# A minibinder against the Tol-Pal system-associated acyl-CoA thioesterase

The binder covers a surface made of an exposed β-strand edge, a neighboring helix and a tyrosine-bearing loop. That surface belongs to the Tol-Pal system-associated acyl-CoA thioesterase of Pseudomonadota. All structures and binding outcomes here come from prediction, and none has been measured.

Target sequence: MSSEFTWEVRVYYEDTDAGGIVYYANYLKFFERARTEWLRSLGVNQDILLREHDAMFVVKNVSADYHAPARLDDVIKLTLRIDKLGRASIQFVQEAWCGGRLLNTAHVKVGCVDSALRPRAVPDAVAARMRA

Starting binder, 82 residues: GHRIEIDFEKYPVLLSRDGYYYVDVEGVRLRLNRDQFYAFLAYLEVAQRVGLSEEERRELLRAIKRSPEEFYRLLRKYEARQ

At the start, the binder's first strand and the loop after it pair with the target's strand: backbone hydrogen bonds join binder His2, Ile4, Ile6 and Phe8 to target Tyr66, Ala64, Val62 and Lys60. Binder helix 1 lies along the target from Tyr23 to Glu32, and helix 3 reaches target Tyr23 and Asp17.

Each round edits the parent, meaning the best design so far, and is compared with it. All edits are in the binder.

## Strand 1 and the binder's loops

Round 1 combines Ile4Val with Asn33Ser, and the predicted complex is about as stable as before. Valine is one carbon smaller than isoleucine but equally suited to a strand, and it keeps the backbone bond to target Ala64 and the contact with Tyr66. Binder residue 33 has no lasting contact in either form. The parent stays.

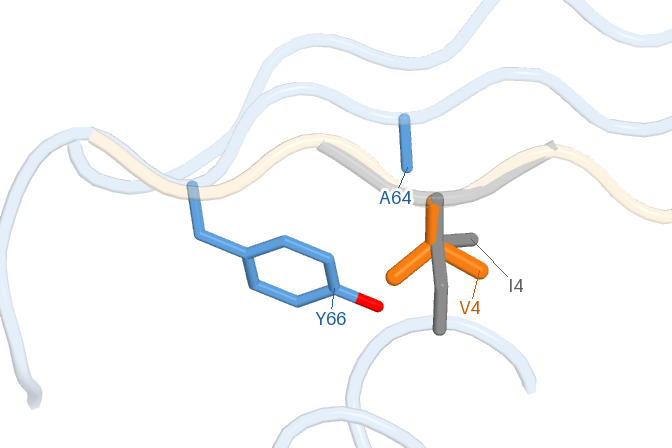
Ile4Val beside target Ala64 and Tyr66, with the old side chain in gray, the new one in orange and target residues in blue. Here and below, any dashes link polar atoms that lie close in one sampled model; the text goes by what most predictions agree on, which may be fewer bonds.

Round 2 models Pro12Gly, which appears to enhance predicted binding. Neither residue makes steady contact from this loop. Elsewhere, binder Arg17 settles against target Leu50 and binder Arg34 against target Lys29, while binder Glu45 loses its bonds to the backbone of target Tyr24 and Ala25. A more flexible loop may let the binder seat itself differently. Gly12 is carried forward.

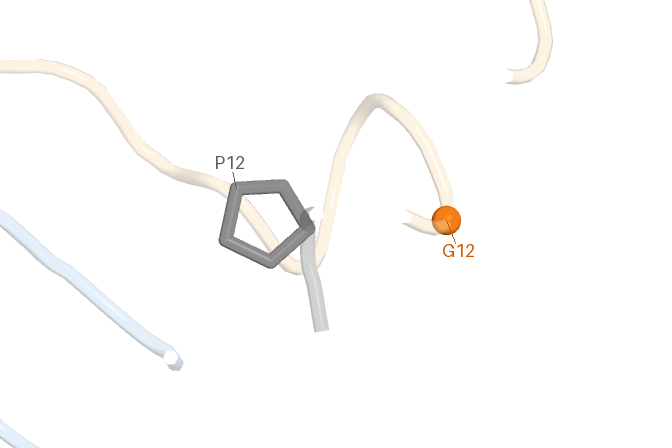
Pro12Gly, with the old binder laid onto the new pose and no target residue near enough to draw.

In round 3, His2Phe appears to impair predicted binding severely. Histidine rests against target Tyr24 and Tyr66 and pairs with the Tyr66 backbone; with phenylalanine, the binder cannot be placed reliably. This site may prefer a smaller, polar ring, though there are no new contacts to confirm that. The edit is dropped.

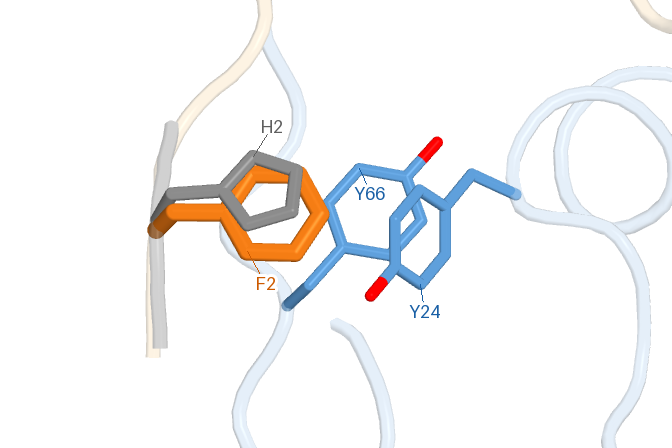
His2Phe with target Tyr24 and Tyr66.

Round 4 repeats Ile4Val and Asn33Ser on the Gly12 parent, and the pair strongly destabilizes the modeled complex. Val4 again holds target Ala64 and Tyr66, and Ser33 stays off the target. Binder Glu5 loses a hydrogen bond to target Asn61, and binder Arg34 comes away from target Lys29. These shifts hardly explain so large a fall, but evidently the same edits can fare differently on different parents. Neither is kept.

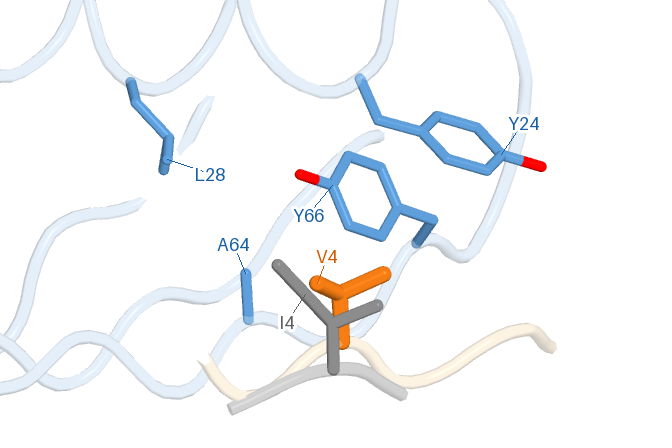
Ile4Val among target Tyr24, Leu28, Ala64 and Tyr66.

## Around target Tyr24 and Asp65

Round 5 models Ile4Val with Glu45Asp, and together they appear to enhance predicted binding. Where Glu45 only grazes target Tyr24, the shorter Asp45 lies against it and forms a hydrogen bond. Val4 keeps the contacts of Ile4 and adds packing against target Ala64. Aspartate plausibly puts its carboxylate at a better distance, although neither edit is tested alone. Both enter the parent.

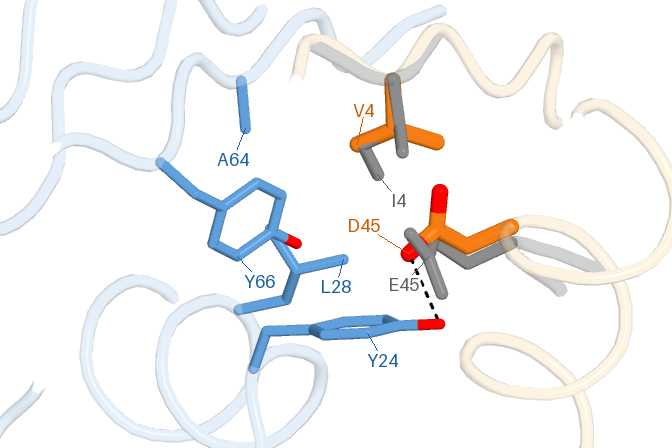
Ile4Val and Glu45Asp with target Tyr24, Leu28, Ala64 and Tyr66.

In round 6, Arg3Lys appears to have little effect on predicted binding. Lysine still leans on target Asp65, but lacks arginine's salt bridge to it and hydrogen bond to target Ser63. Binder Tyr21 and Tyr38 also lose their hydrogen bonds to target Glu32, which suggests that these polar links are dispensable. The parent keeps Arg3.

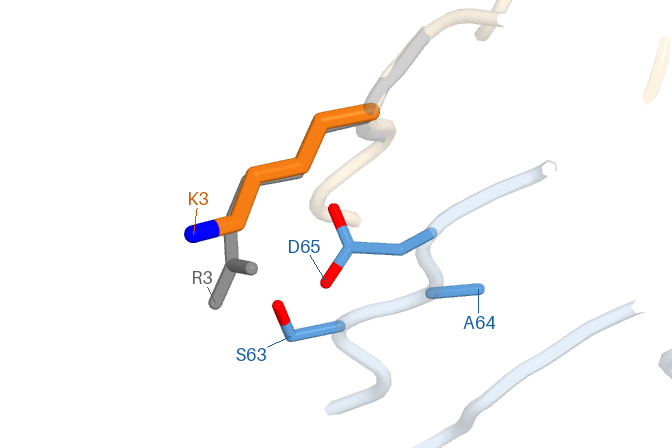
Arg3Lys opposite target Ser63, Ala64 and Asp65.

## The target's Leu50 flank and strand edge

The outcome of Arg17Met in round 7 is a much less stable predicted complex. Methionine touches target Leu50 as arginine does, so that contact is not enough. Binder Leu41 leaves target Leu28, and binder Glu79 approaches the similarly charged target Asp17. Arginine's charge may help orient the binder, and it stays.

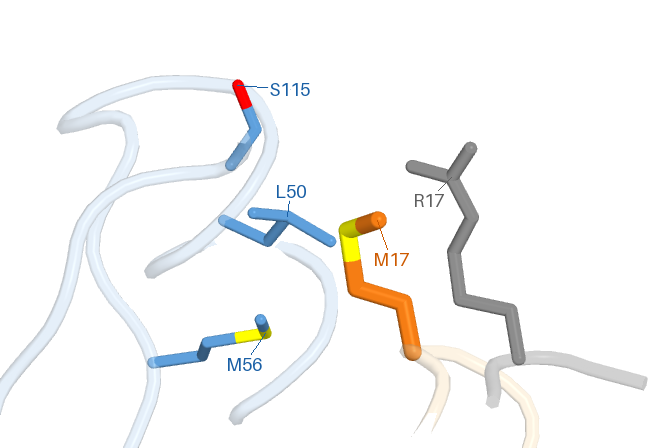
Arg17Met near target Leu50, Met56 and Ser115.

Round 8 models Glu5Gln with Val46Gln, a pair that appears to weaken predicted binding greatly. Gln5 retains the contact with target Ser63, and Gln46 rests on target Tyr23, which valine only brushes. However, binder Ile6 loses its backbone bond to target Asn61, and binder Phe8 and Glu9 stop packing against target Lys60. The strand seems to loosen, but the blame cannot be divided between the edits. Both are dropped.

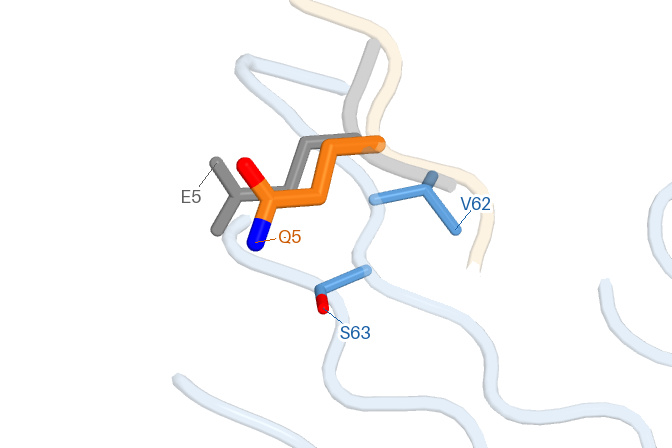
Glu5Gln beside target Val62 and Ser63.

In round 9, Ile6Lys appears to impair modeled binding sharply. Backbone pairing with target Val62 survives, but the bond to Asn61 goes, as do the packing of binder Phe8 against target Lys60 and that of binder Leu41 against target Leu28. A charged side chain is probably a poor neighbor for the hydrophobic target Leu28 and Val62. Ile6 remains.

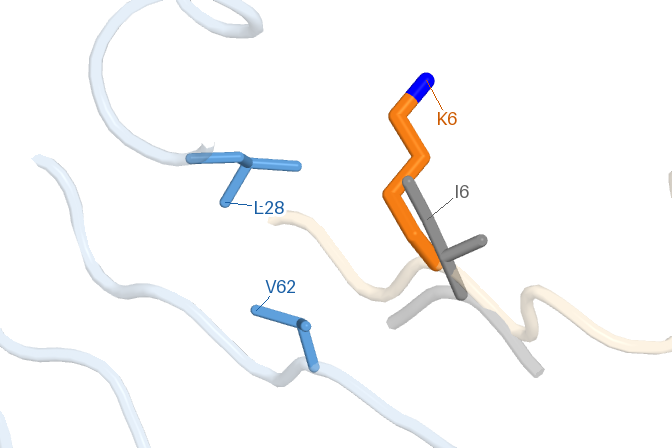
Ile6Lys with target Leu28 and Val62.

Round 10 pairs Asp7Tyr with Glu79Met and greatly destabilizes the predicted complex. In the parent, Asp7 just reaches target Lys60 and Asn61, and Glu79 skims target Tyr23 and Tyr24. The edited binder has no dependable placement, which such light contacts do not explain. The parent is unchanged.

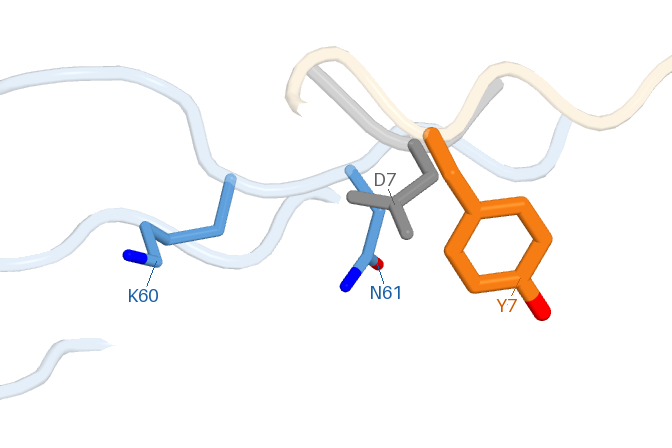
Asp7Tyr near target Lys60 and Asn61.

## The target helix and the surrounding surface

Round 11 models Arg3Val with Tyr38Phe, and predicted binding appears much weaker. Val3 touches target Asp65 but gives up the salt bridge and the bond to Ser63. Phe38 stays on target Leu28 and Lys29 and, lacking a hydroxyl, meets Glu32 without a hydrogen bond. The same polar links vanish harmlessly in round 6, so the cost may lie in losing a long, positive side chain at position 3 or a polar ring tip at 38. Neither edit is kept.

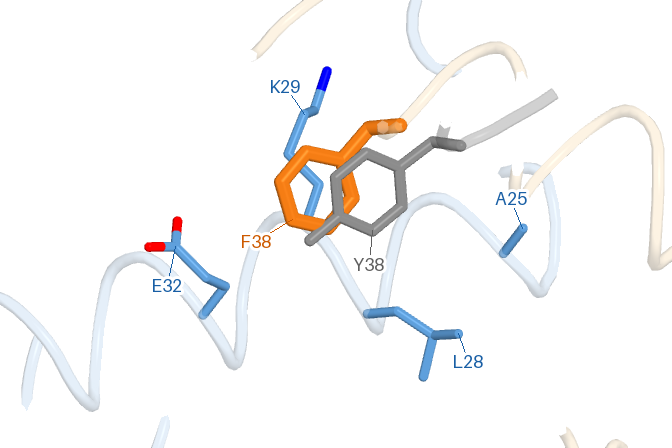
Tyr38Phe against target Ala25, Leu28, Lys29 and Glu32.

In round 12, Arg17Glu appears to impair predicted binding heavily. Glutamate loses touch with target Leu50, binder Arg3 loses its salt bridge to target Asp65, and binder Glu79 again nears target Asp17. Since both neutral and negative replacements fare badly, positive charge may matter here, perhaps because target Asp47 is nearby. Arg17 is retained.

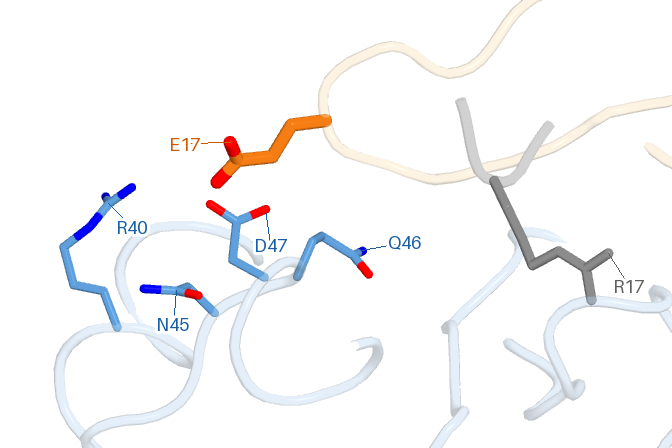
Arg17Glu, with the old binder laid onto the new pose, near target Arg40, Asn45, Gln46 and Asp47.

The outcome of Val4Ile with Tyr38Asp in round 13 is a strongly destabilized modeled complex. Ile4 keeps the backbone bond to target Ala64 but no longer packs against it. Asp38 gains a salt bridge to target Lys29 while giving up the ring's cover of Leu28 and Lys29 and its bond to Glu32. An exposed ion pair probably cannot replace that packing, though the reversal at position 4 may contribute. Both edits are discarded.

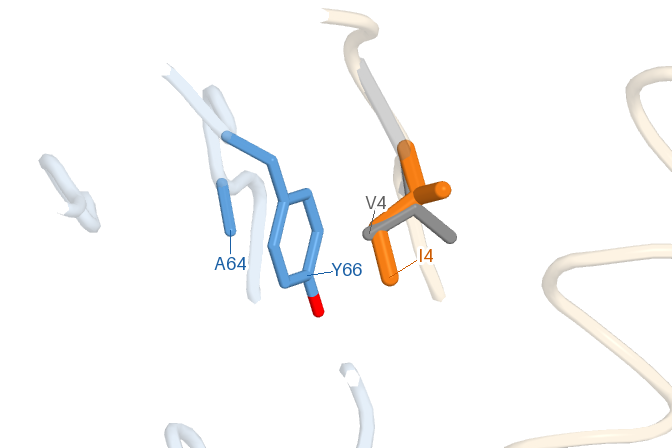
Val4Ile beside target Ala64 and Tyr66.

Round 14 models His2Phe with Asp7Gly, which appears to weaken predicted binding drastically. No reliable arrangement replaces the parent's, in which His2 meets target Tyr24 and Tyr66 and Asp7 grazes target Lys60 and Asn61. Glycine could loosen the strand, but His2Phe alone gives the same result on an earlier parent. The parent stands.

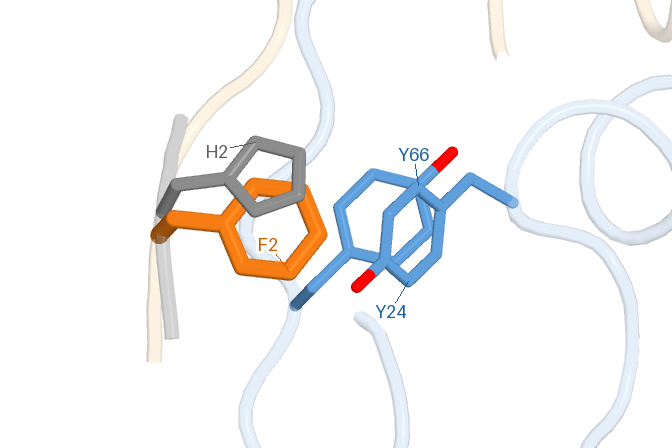
His2Phe next to target Tyr24 and Tyr66.

In round 15, Tyr21Gly appears to impair computed binding greatly. Glycine cannot make tyrosine's hydrogen bond to target Glu32, and binder Leu41 slips off target Leu28. Because that bond seems dispensable in round 6, a likelier cause is that removing a large ring from strand 3 weakens the binder's own fold. Tyr21 stays.

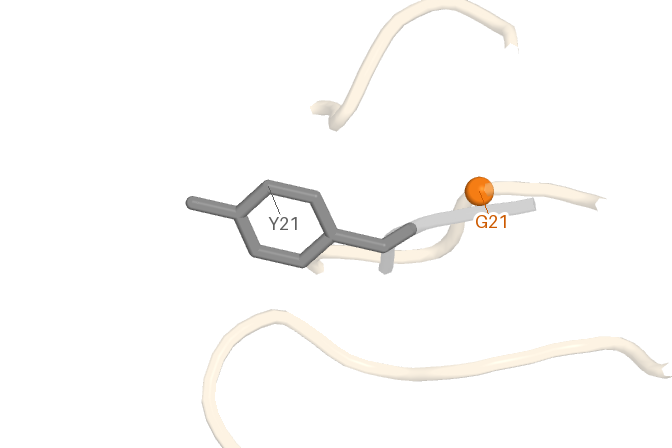
Tyr21Gly, with the old binder laid onto the new pose and no target residue close enough to show.

Round 16 combines Ile6Trp with Arg34Trp, and the predicted complex is far less stable. Trp6 keeps the backbone bonds and adds contact with target Leu28 and Val62. Trp34 lies on target Asn26 and Lys29, without arginine's salt bridge to Glu32 or bond to the Lys29 backbone. Despite the added packing, one or both bulky rings may fit poorly. Neither is carried forward.

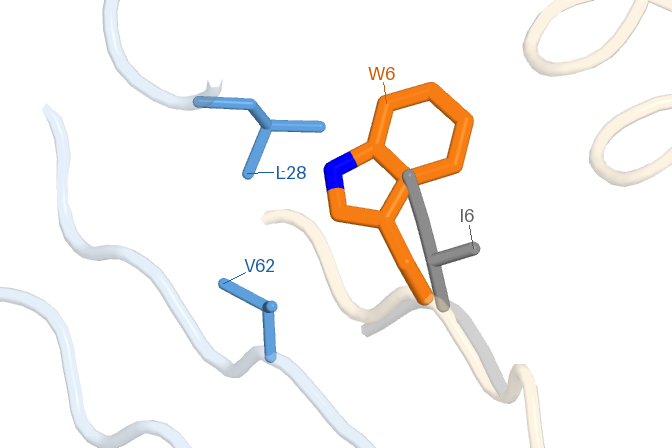
Ile6Trp with target Leu28 and Val62.

Round 17 models Arg34Val with Ala39Ile, and the pair appears to enhance predicted binding greatly. Val34 only grazes target Lys29, giving up the salt bridge to Glu32 but also removing a positive charge beside target Arg33. Ile39, like alanine, makes no steady target contact. Binder Val4 and Ala42 now pack against target Tyr24, and Ala42 adds a backbone hydrogen bond to it. Meanwhile binder His2 stops packing against target Tyr66, and binder Tyr21 and Tyr38 lose their bonds to target Glu32. Reduced repulsion or better packing within the binder may reseat helix 1; the edits are not separated. Both are kept.

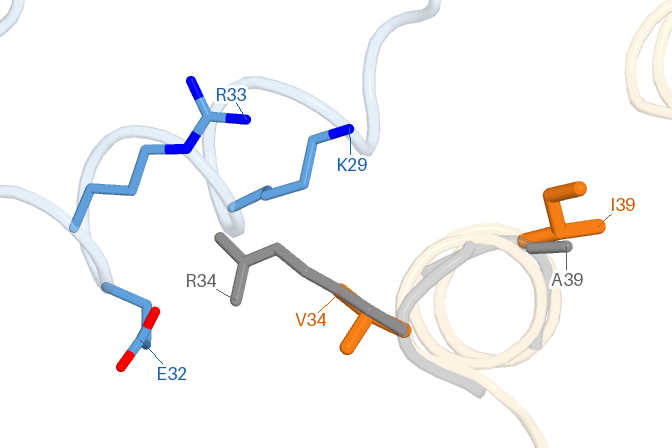
Arg34Val and Ala39Ile with target Lys29, Glu32 and Arg33.

## The whole interface

The best design overall comes from round 17 and carries Ile4Val, Pro12Gly, Arg34Val, Ala39Ile and Glu45Asp. It is predicted to bind far better than the start, with a confidently modeled interface.

Final binder: GHRVEIDFEKYGVLLSRDGYYYVDVEGVRLRLNVDQFYIFLAYLDVAQRVGLSEEERRELLRAIKRSPEEFYRLLRKYEARQ

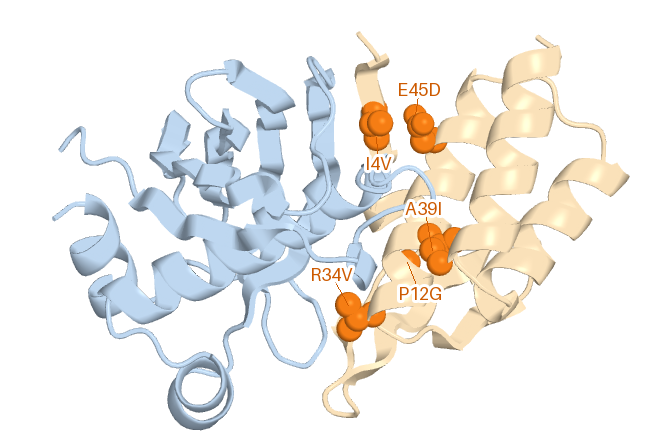
The final complex, with the target in pale blue, the binder in pale orange and side chains that differ from the start as orange spheres.

The predictions favor a binder that pairs its backbone with target Lys60 to Tyr66, using histidine at position 2, modest branched hydrophobic residues at 4 and 6, and phenylalanine at 8. A long, positive side chain at 3 suits target Asp65. On the helical side, the favored design covers target Leu28 with Tyr38 and Leu41, pairs Asp35 with target Lys29, and surrounds target Tyr24 with His2, Val4, Ala42, Tyr72 and a short carboxylate at 45. Binder Pro68 and Tyr72 meet target Tyr23, and binder Arg76 bridges to target Asp17.

Behind these contacts, the predictions favor glycine at binder position 12, arginine at 17, tyrosine at 21, and Val34 together with Ile39. They disfavor phenylalanine at 2, lysine at 6, methionine or glutamate at 17, and glycine at 21. On the weaker evidence of paired edits, they also disfavor aspartate at 38 and tryptophans at 6 and 34.